# UlaR minibinder: what each swap does at the interface

The target is the HTH-type transcriptional regulator UlaR from Pseudomonadota, and the binder is an 82-residue minibinder. Structures and rankings here all come from computer prediction; no experiment has tested them.

Target sequence: MNSRSRQKRILEHLQEHPILTVGEIVELIECSPATIRRDIIELDEQGKLKKIRNGAEKILSPSTSESPGFKGFYPNISDYNNFDECDRIARQAVQLCQDRDNVFIGEGKTTFLMGKYLLGTNIHVYSNYLPLVTYLISEGYAHLVVLGGQYIKSQSLLVSPEIQESYQGRYLFVSGDGLTDAGLTKSALLAFMEEKKMHAYADKIIALVDADKIGVFGGITLFNLDELDIVITGKTGDPAIIERLNRKNIKVFLV

Starting binder sequence: MSRIARVLLEVLEYLQDNGSLLNNAKVFDGARILLFKYRTPDGKRLEISVHQKSEDRFDIYAKDLDTGKVESIADKFKQARR

Backbone model:
């Protein structure tokens, strides 16, 4: 099998299996590990897949391909515990929006995935999260306000002592590292602080929470349950906790 | 990542050691124009505009908001050169 045919087959398998180890590719293609590693390197250099430790990963889109000097800036599929679930959560989040809504979108791997579902819409996005901002800019999405402040490179955030302009938003979308009776918790403290400030400008707060984080205490309480309006999570979340959220008049979407 | 998005990050990185954004950045013209205000560490207030003229050409201007003086700063950024 020539190099082009083999590399095409590698990409085809990644469509069905977004993360594959070298060993898995060797079994699928029946070629030496050394040959497969060279193919992965070449395809990564061409931006056709993402090379990972001992394997390959499907890229999310051409605009999320890493550029020289910006390695690790965008989340990769392997950074998610359950990518398909997070993708469904992000899709549901955008589906709640109506044309010309003003929405604030905070830091997170799941909020990042909202970006692709925003394309082609007329939703007005306000965000300080530079991976989402640069993704939307790269796709030509101009219904975007980049919330200003000091650039914190290590967290890819803009951080401000206070918001300088008055806004009226329908939704604030935030991600969380845990949701308990105490509320939504988050460990990314700078993102936490900025999202607390955004609360003053949004009518409703929508929490995007992985199902395996339901019942988990994952940092400092960002919003207590009385402050949350909507939770979007996966179908495998603890039913008892989901019921308690409903009793507190929190609308829960199971996706 | 598009070239203008890389220019934005490079501009922010350069400016982070030299001050802070004063307000929100606005995006125009299919994301080919970025506009924001910036305060230098010595207290100057600047308006920074990034204009992508073609795939490889960028104009980047700093306008001093107190004096009105405008300076081209594209030379300071790799992603904006040539």
């Amino acid at each position: 099998m020539n190099s082009r045919s083999r590399q095409k087959r590698i990409l085809e398998h990644l469509q069905e299996h977004p993360i594959l180890t070298v060993g898995e590719i060797v079994e699928l293609i029946e070629c030496s590990p050394a040959t497969i590693r060279r193919d992965i390197i070449e395809l990564d250099e061409q931006g056709k897949l993402k090379k990972i430790r001992n394997g390959a990963e499907k890229i999310l889109s051409p605009s999320t391909s890493e550029s020289p000097g910006f390695k690790g800036f965008y989340p990769n599929i392997s950074d998610y515990n359950n990518f398909d679930e997070c993708d469904r959560i992000a899709r549901q989040a955008v589906q709640l929006c109506q044309d010309r809504d003003n929405v604030f979108i905070g830091e997170g791997k799941t909020t990042f995935l909202m970006g692709k579902y925003l394309l082609g819409t007329n939703i007005h996005v306000y965000s300080n999260y530079l991976p989402l901002v640069t993704y939307l800019i790269s796709e030509g999405y101009a219904h975007l306000v980049v919330l200003g402040g000091q650039y914190i490179k290590s967290q890819s955030l803009l951080v401000s002592p206070e918001i300088q302009e008055s806004y009226q938003g329908r939704y604030l979308f935030v991600s969380g590292d845990g949701l308990t009776d105490a509320g939504l918790t988050k460990s990314a403290l700078l993102a936490f602080m900025e999202e607390k400030k955004m609360h003053a400008y949004a009518d409703k707060i929508i929490a995007l929470v992985d199902a395996d984080k339901i019942g988990v205490f994952g940092g400092i309480t960002l919003f207590n349950l009385d402050e949350l309006d909507i939770v979007i999570t996966g179908k495998t979340g603890d039913p008892a906790i989901i019921e308690r959220l409903n009793r507190k008049n929190i609308k829960v979407f199971l996706v | 990542m598009s070239r203008i998005a890389r220019v934005l990050l490079e501009v922010l990185e350069y400016l982070q050691d030299n001050g802070s954004l004063l307000n929100n950045a606005k995006v125009f013209d299919g994301a080919r124009i970025l506009l924001f205000k910036y305060r230098t560490p010595d207290g100057k207030r600047l308006e920074i505009s990034v204009h992508q003229k073609s795939e490889d050409r960028f104009d980047i201007y700093a306008k001093d908001l107190d004096t009105g003086k405008v300076e081209s700063i594209a030379d300071k950024f790799k992603q904006a050169r040539r």

UlaR represses genes for ascorbate use. The binder sits on a target helix (Leu130 to Ser138), a neighbouring strand (Leu144 to Leu147) and the loops around them. Much of this surface is apolar or aromatic, with Phe70, Phe73, Leu130, Ile137 and Tyr151 prominent, while Lys153 and Glu165 add charge. In the starting design, the binder's first helix covers the aromatic patch and the target helix, and its first strand runs beside Val146. Each variant below changes the best design so far.

## 1. p.Ser2Gln/p.Gln16Met

This variant underperforms in silico, so the starting design stays in place. Binder Ser2, in the N-terminal loop, hydrogen-bonds to target Ser138 through both its backbone and its side chain. Gln16, on the first helix, lies against target Tyr151. The model settles on no reliable placement for the variant, so its new contacts can't be read. Gln is bulkier than Ser and may not fit as closely beside Ser138, but the two swaps are not separated here.

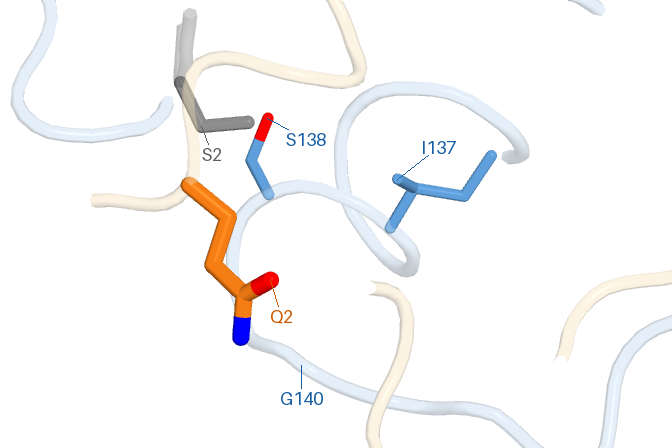
Close-up of p.Ser2Gln near target Ile137, Ser138 and Gly140, with the old side chain in gray, the new one in orange and the target's residues in blue. In every panel, a dashed line is a polar contact in that particular model; the text follows the consensus of the predictions, so the two can differ.

## 2. p.Arg6Met

Predicted binding is about the same, and the starting design is kept. Arg6, on the binder's first helix, hydrogen-bonds to target Ser67 and lies along Phe70. Met6 gives up the hydrogen bond but still touches both residues. Perhaps the apolar contact of Met with Phe70 makes up for the lost polar one.

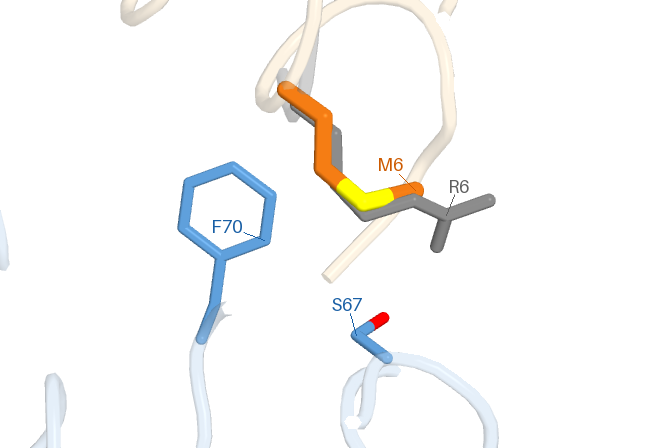
Close-up of p.Arg6Met beside target Ser67 and Phe70.

## 3. p.Val27Gly

The modelled interface deteriorates sharply, and the swap is dropped. Val27, on the binder's first strand, fits against target Ile137, Ala142 and Leu144. Gly has no side chain to offer these apolar neighbours, which probably explains much of the loss. The predicted pose is too uncertain to show what replaces the old contacts.

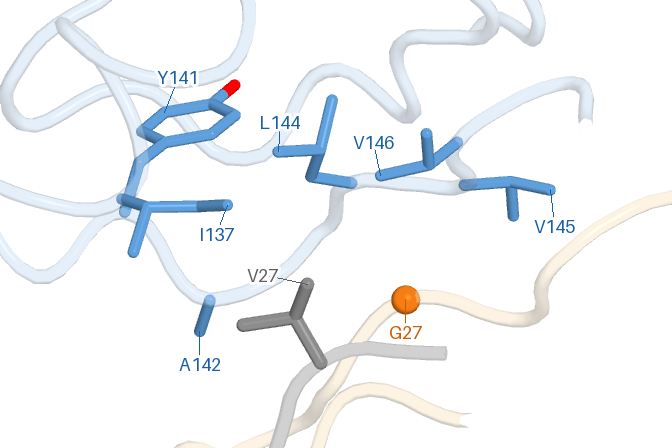
Close-up of p.Val27Gly facing target Ile137, Ala142 and Leu144.

## 4. p.Leu9Ala

This swap is predicted to diminish binding by a large margin, so Leu9 stays. From the first helix, Leu9 reaches four target residues: Phe70, Phe73, Leu130 and Thr134. Ala keeps the apolar character but is much smaller, and it likely leaves part of this patch unfilled. Again the model gives no dependable pose for the variant.

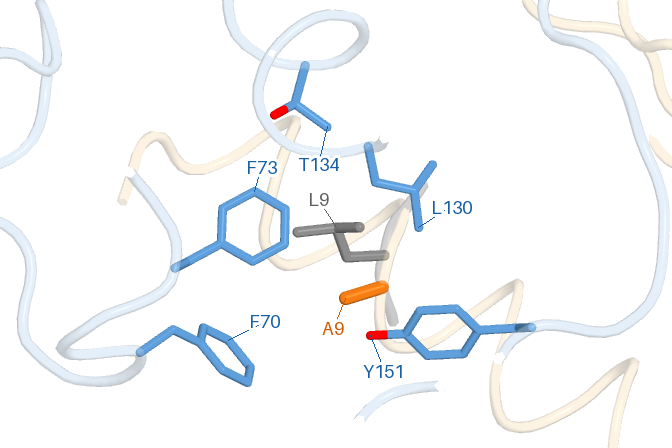
Close-up of p.Leu9Ala among target Phe70, Phe73, Leu130 and Thr134.

## 5. p.Arg6Met/p.Ala25Val

The modelled interface improves, and this variant becomes the best design so far. Met6 again touches target Ser67 and Phe70. At position 25, on the first strand, Val keeps what Ala had: a backbone-to-backbone hydrogen bond with Val146 and side-chain contact with the same residue.

Since p.Arg6Met alone changes little, the gain seems to come from Val25, at least alongside Met6. Val offers more apolar surface to Val146 than Ala does. Elsewhere, binder Lys26 gains a salt bridge with Glu165, and Met1 loses a backbone hydrogen bond with Ser63.

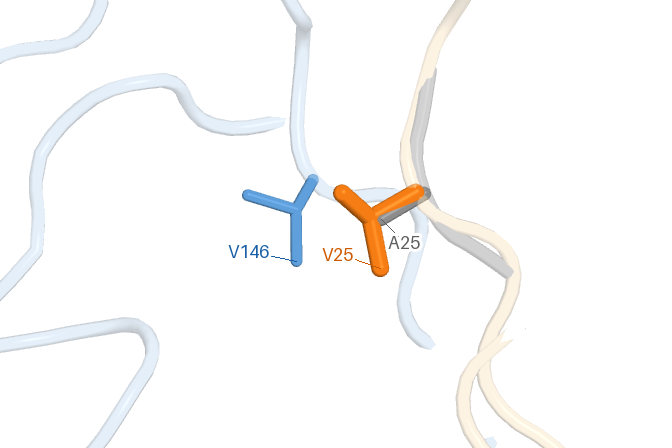
Close-up of p.Ala25Val next to target Val146.

## 6. p.Ser2Thr/p.Met6Ile

This pair underperforms in silico by a wide margin and is not carried forward. Thr2 still bonds to Ser138 backbone to backbone, but its side chain now hydrogen-bonds to the backbone of Ile137. Ile6 touches Ser67 and Phe70, just as Met6 does. The clearer loss is next door, where binder Met1 comes away from Phe73, Tyr74 and Thr134. The added bulk of Thr may disturb the N-terminal loop, though the pair can't show which swap is responsible.

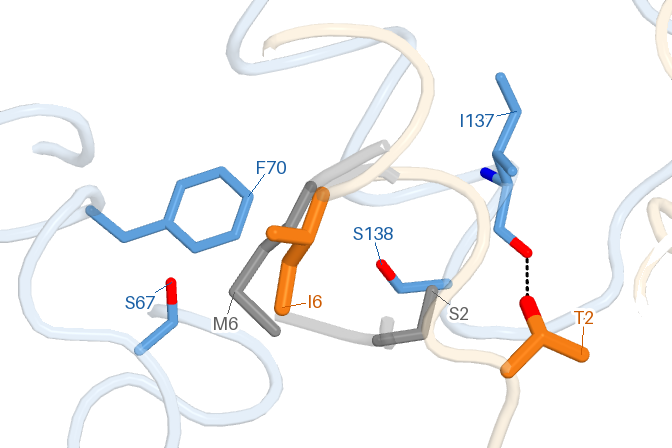
Close-up of p.Ser2Thr/p.Met6Ile near target Ser67, Phe70, Ile137 and Ser138, with the old binder laid onto the new pose.

## 7. p.Leu9Ile/p.Gln16Met

Predicted binding drops, and the best design so far is unchanged. Ile9 touches the same four target residues as Leu9, and Met16 still lies against Tyr151. Binder Asn24 even adds a contact with Val146. Nothing in these contacts accounts for the lower rank, and the swaps are not tested apart.

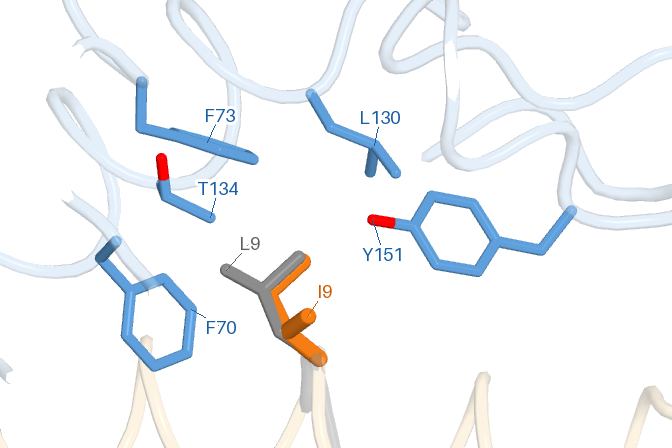
Close-up of p.Leu9Ile among target Phe70, Phe73, Leu130 and Thr134.

## 8. p.Ala5Arg

The modelled interface deteriorates heavily, so Ala5 remains. This small residue on the first helix sits against target Thr134 and Ile137. Arg is long and charged, and probably has no room or suitable partner so close to the target helix. The model can't place the variant with confidence.

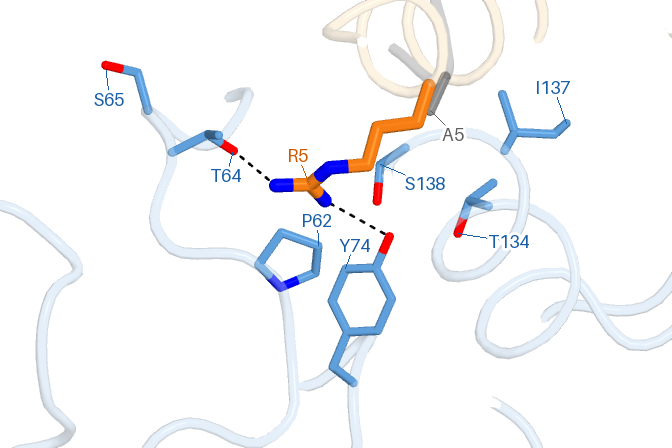
Close-up of p.Ala5Arg near target Thr134, Ile137 and Ser138.

## 9. p.Leu8Arg

This variant is also predicted to bind far less well, and it goes no further. Leu8, on the first helix, makes only light contact with target Val133 and Ile137. Even so, its surroundings are apolar, and a positive charge there is likely to be costly. No trustworthy pose emerges, so Arg8's own contacts remain unknown.

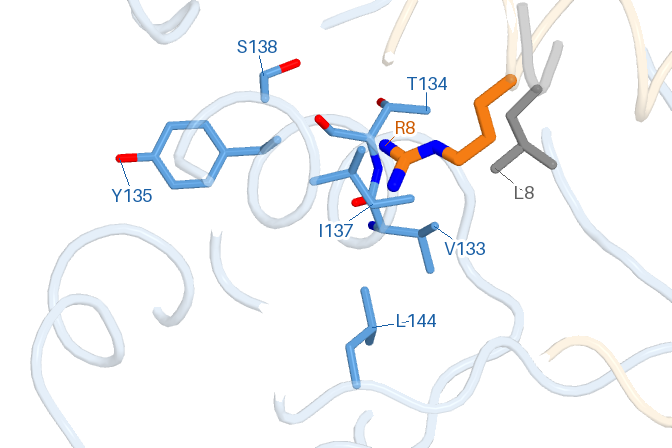
Close-up of p.Leu8Arg near target Val133, Thr134 and Ile137, with the variant laid onto the earlier design's pose.

## 10. p.Met6Tyr

Tyr6 underperforms Met6 in silico, and Met6 is retained. On paper the swap looks favourable: Tyr6 keeps the contacts with target Ser67 and Phe70, and its side chain adds a hydrogen bond to the backbone of Glu66. Binder Gln16 also gains a hydrogen bond to the backbone of Tyr151. The contacts therefore leave the drop unexplained, and show that extra hydrogen bonds don't guarantee a better rank.

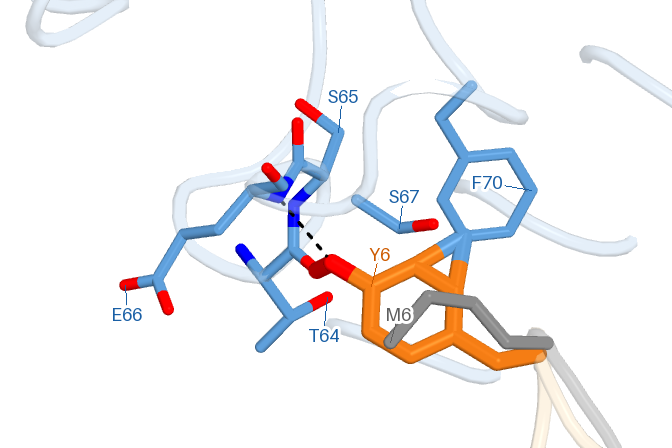
Close-up of p.Met6Tyr near target Glu66, Ser67 and Phe70.

## 11. p.Asn24Leu

The swap is predicted to boost binding, and Leu24 joins the best design so far. Asn24, on the first strand, hydrogen-bonds to Glu165, Tyr167 and the backbone of Gly148, and touches Val145 and Leu147. Leu24 loses all of that and only grazes Val146, Gly148 and Tyr167.

The gains lie nearby. Binder Leu22 now contacts Gly148 and pairs backbone to backbone with Gly149, while Gln16 hydrogen-bonds to the backbone of Tyr151. These may outweigh the lost polar contacts, which include the salt bridge between Lys26 and Glu165, but the contacts alone don't settle it.

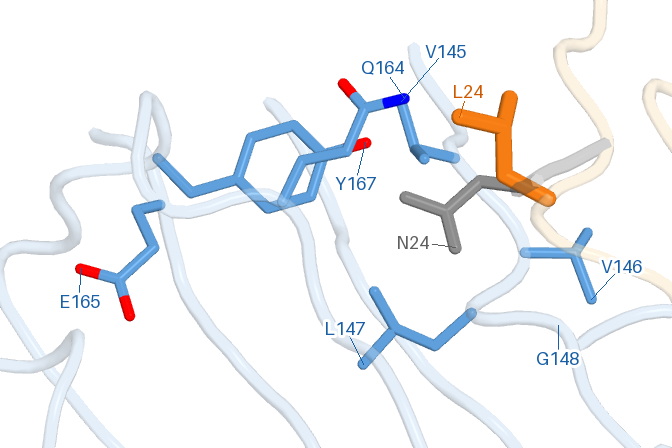
Close-up of p.Asn24Leu near target Val145, Gly148, Glu165 and Tyr167.

## 12. p.Leu8Ile/p.Glu13Arg

The modelled interface is much worse, and neither swap is kept. Glu13, on the first helix, forms a salt bridge with target Lys153 and lies against Tyr151. Arg13 instead puts a positive charge close to that lysine, and this repulsion is a likely part of the problem. Ile8 does contact Thr134 and Ile137, but the N-terminal loop shifts and Ser2 loses its backbone hydrogen bond to Ser138. The share of each swap is unknown.

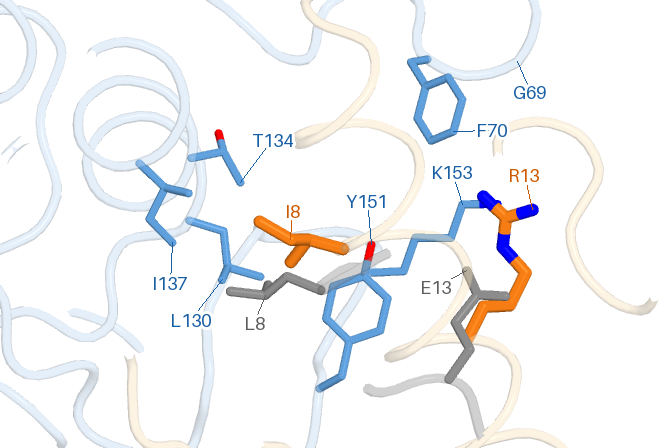
Close-up of p.Leu8Ile/p.Glu13Arg near target Thr134, Ile137, Tyr151 and Lys153.

## 13. p.Met1Phe/p.Leu22Gln

Predicted binding falls steeply, and the best design so far stands. Phe1, in the N-terminal loop, still meets target Phe70, Phe73 and Tyr74 but loses Thr134. On the first strand, Leu22 contacts Gly148, Gly149 and Leu158 and pairs with the backbone of Gly149. Gln22 loses all of these and merely brushes Gln164. Polar Gln probably suits the spot by Leu158 poorly, although Phe1 may contribute to the drop.

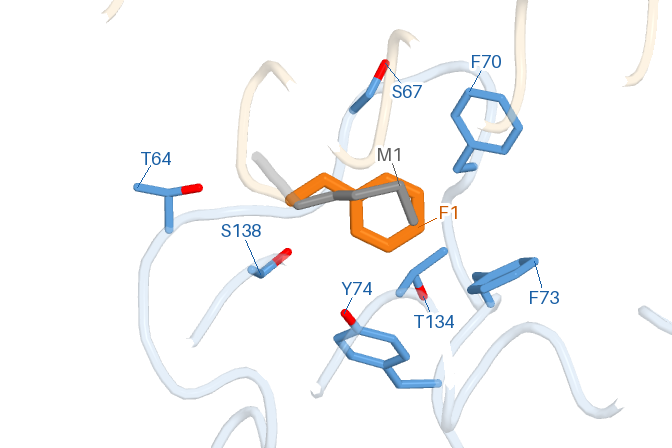
Close-up of p.Met1Phe near target Phe70, Phe73, Tyr74 and Thr134.

## 14. p.Leu8Phe/p.Phe28Lys

This pair outperforms the best design so far in silico and replaces it. Leu8 only skims the target helix, whereas Phe8 rests against Leu130, Val133, Thr134, Ile137 and Val146. Position 28, on the first strand, has slight contact with target Ala142 both before and after the swap.

The contacts point to Phe8, whose larger aromatic side chain covers more of the apolar surface. Still, the swaps arrive together, so Lys28 could have a part in the gain.

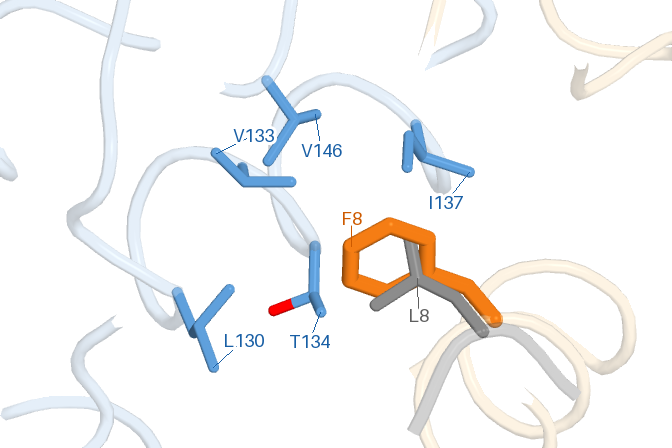
Close-up of p.Leu8Phe against target Leu130, Val133, Thr134, Ile137 and Val146.

## 15. p.Leu9Glu/p.Leu12Ile

The pair is predicted to diminish binding, and both leucines stay. Glu9 holds on to target Phe70 but loses Phe73 and Thr134. One helical turn along, Ile12 keeps Tyr151 and picks up Phe70, but drops Leu130 and Leu158. A negative charge among aromatic residues is a plausible cause, though Ile12 may add to the loss.

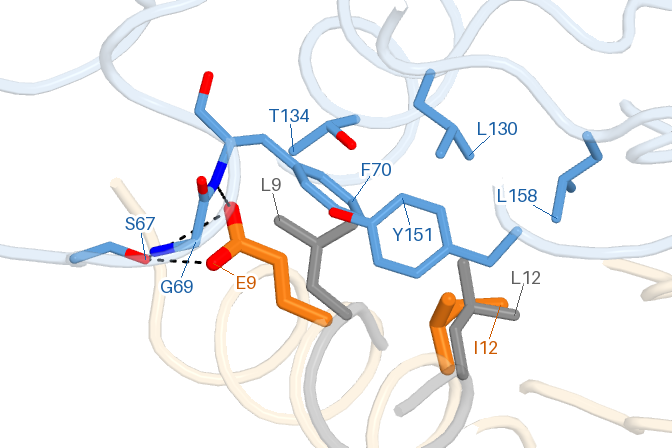
Close-up of p.Leu9Glu/p.Leu12Ile near target Phe70, Leu130, Thr134, Tyr151 and Leu158.

## 16. p.Leu21Ala/p.Ala31Met

This variant ranks below the best design so far, which is retained. Leu21, at the start of the first strand, touches target Gly149, and Ala31, in a loop, sits against Ile137 and Gly140. After the swaps, neither position keeps a lasting contact with the target. Ala21 may be too short and Met31 too bulky for their places, but the pair doesn't show which matters more.

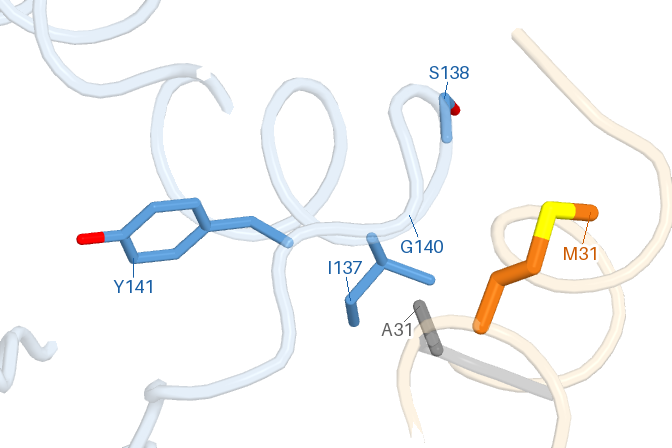
Close-up of p.Ala31Met near target Ile137 and Gly140.

## The final design

The overall best is the variant from section 14. It carries p.Arg6Met, p.Leu8Phe, p.Asn24Leu, p.Ala25Val and p.Phe28Lys, and is predicted to bind far better than the starting design.

Final binder sequence: MSRIAMVFLEVLEYLQDNGSLLNLVKVKDGARILLFKYRTPDGKRLEISVHQKSEDRFDIYAKDLDTGKVESIADKFKQARR

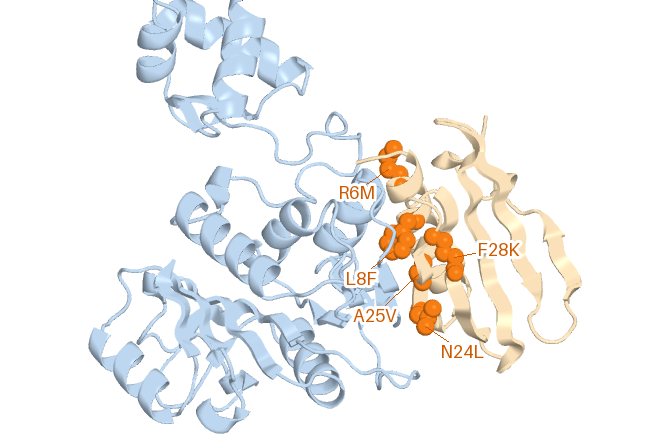
The whole final complex, with the target in pale blue, the binder in pale orange and the side chains that differ from the start as orange spheres.

## What this target wants from a binder

The predictions favor an apolar face on the first helix. Leu9 is central: Ala is far worse there, and Ile and Glu also rank lower, though each comes with a second swap. Phe looks best at position 8, with some doubt because Lys28 arrives with it, while Arg is strongly disfavored. Position 5 needs a small residue and does not tolerate Arg. Position 6 accepts Arg or Met about equally, but Tyr ranks lower despite its extra hydrogen bond.

On the first strand, Val27 should keep its apolar side chain, Val25 suits the place beside Val146, and Leu24 outranks Asn. Leu12, Leu21 and Leu22 are best left alone, since the variants that change them lose contacts and rank, always with a partner swap.

Polar contacts matter in a few places. Ser2 at Ser138 and Glu13 at Lys153 are worth keeping, although their replacements are tested only in pairs. Above all, the predictions advise against placing positive charge against the target helix or near Lys153, and against trimming the side chains that fill the apolar patch.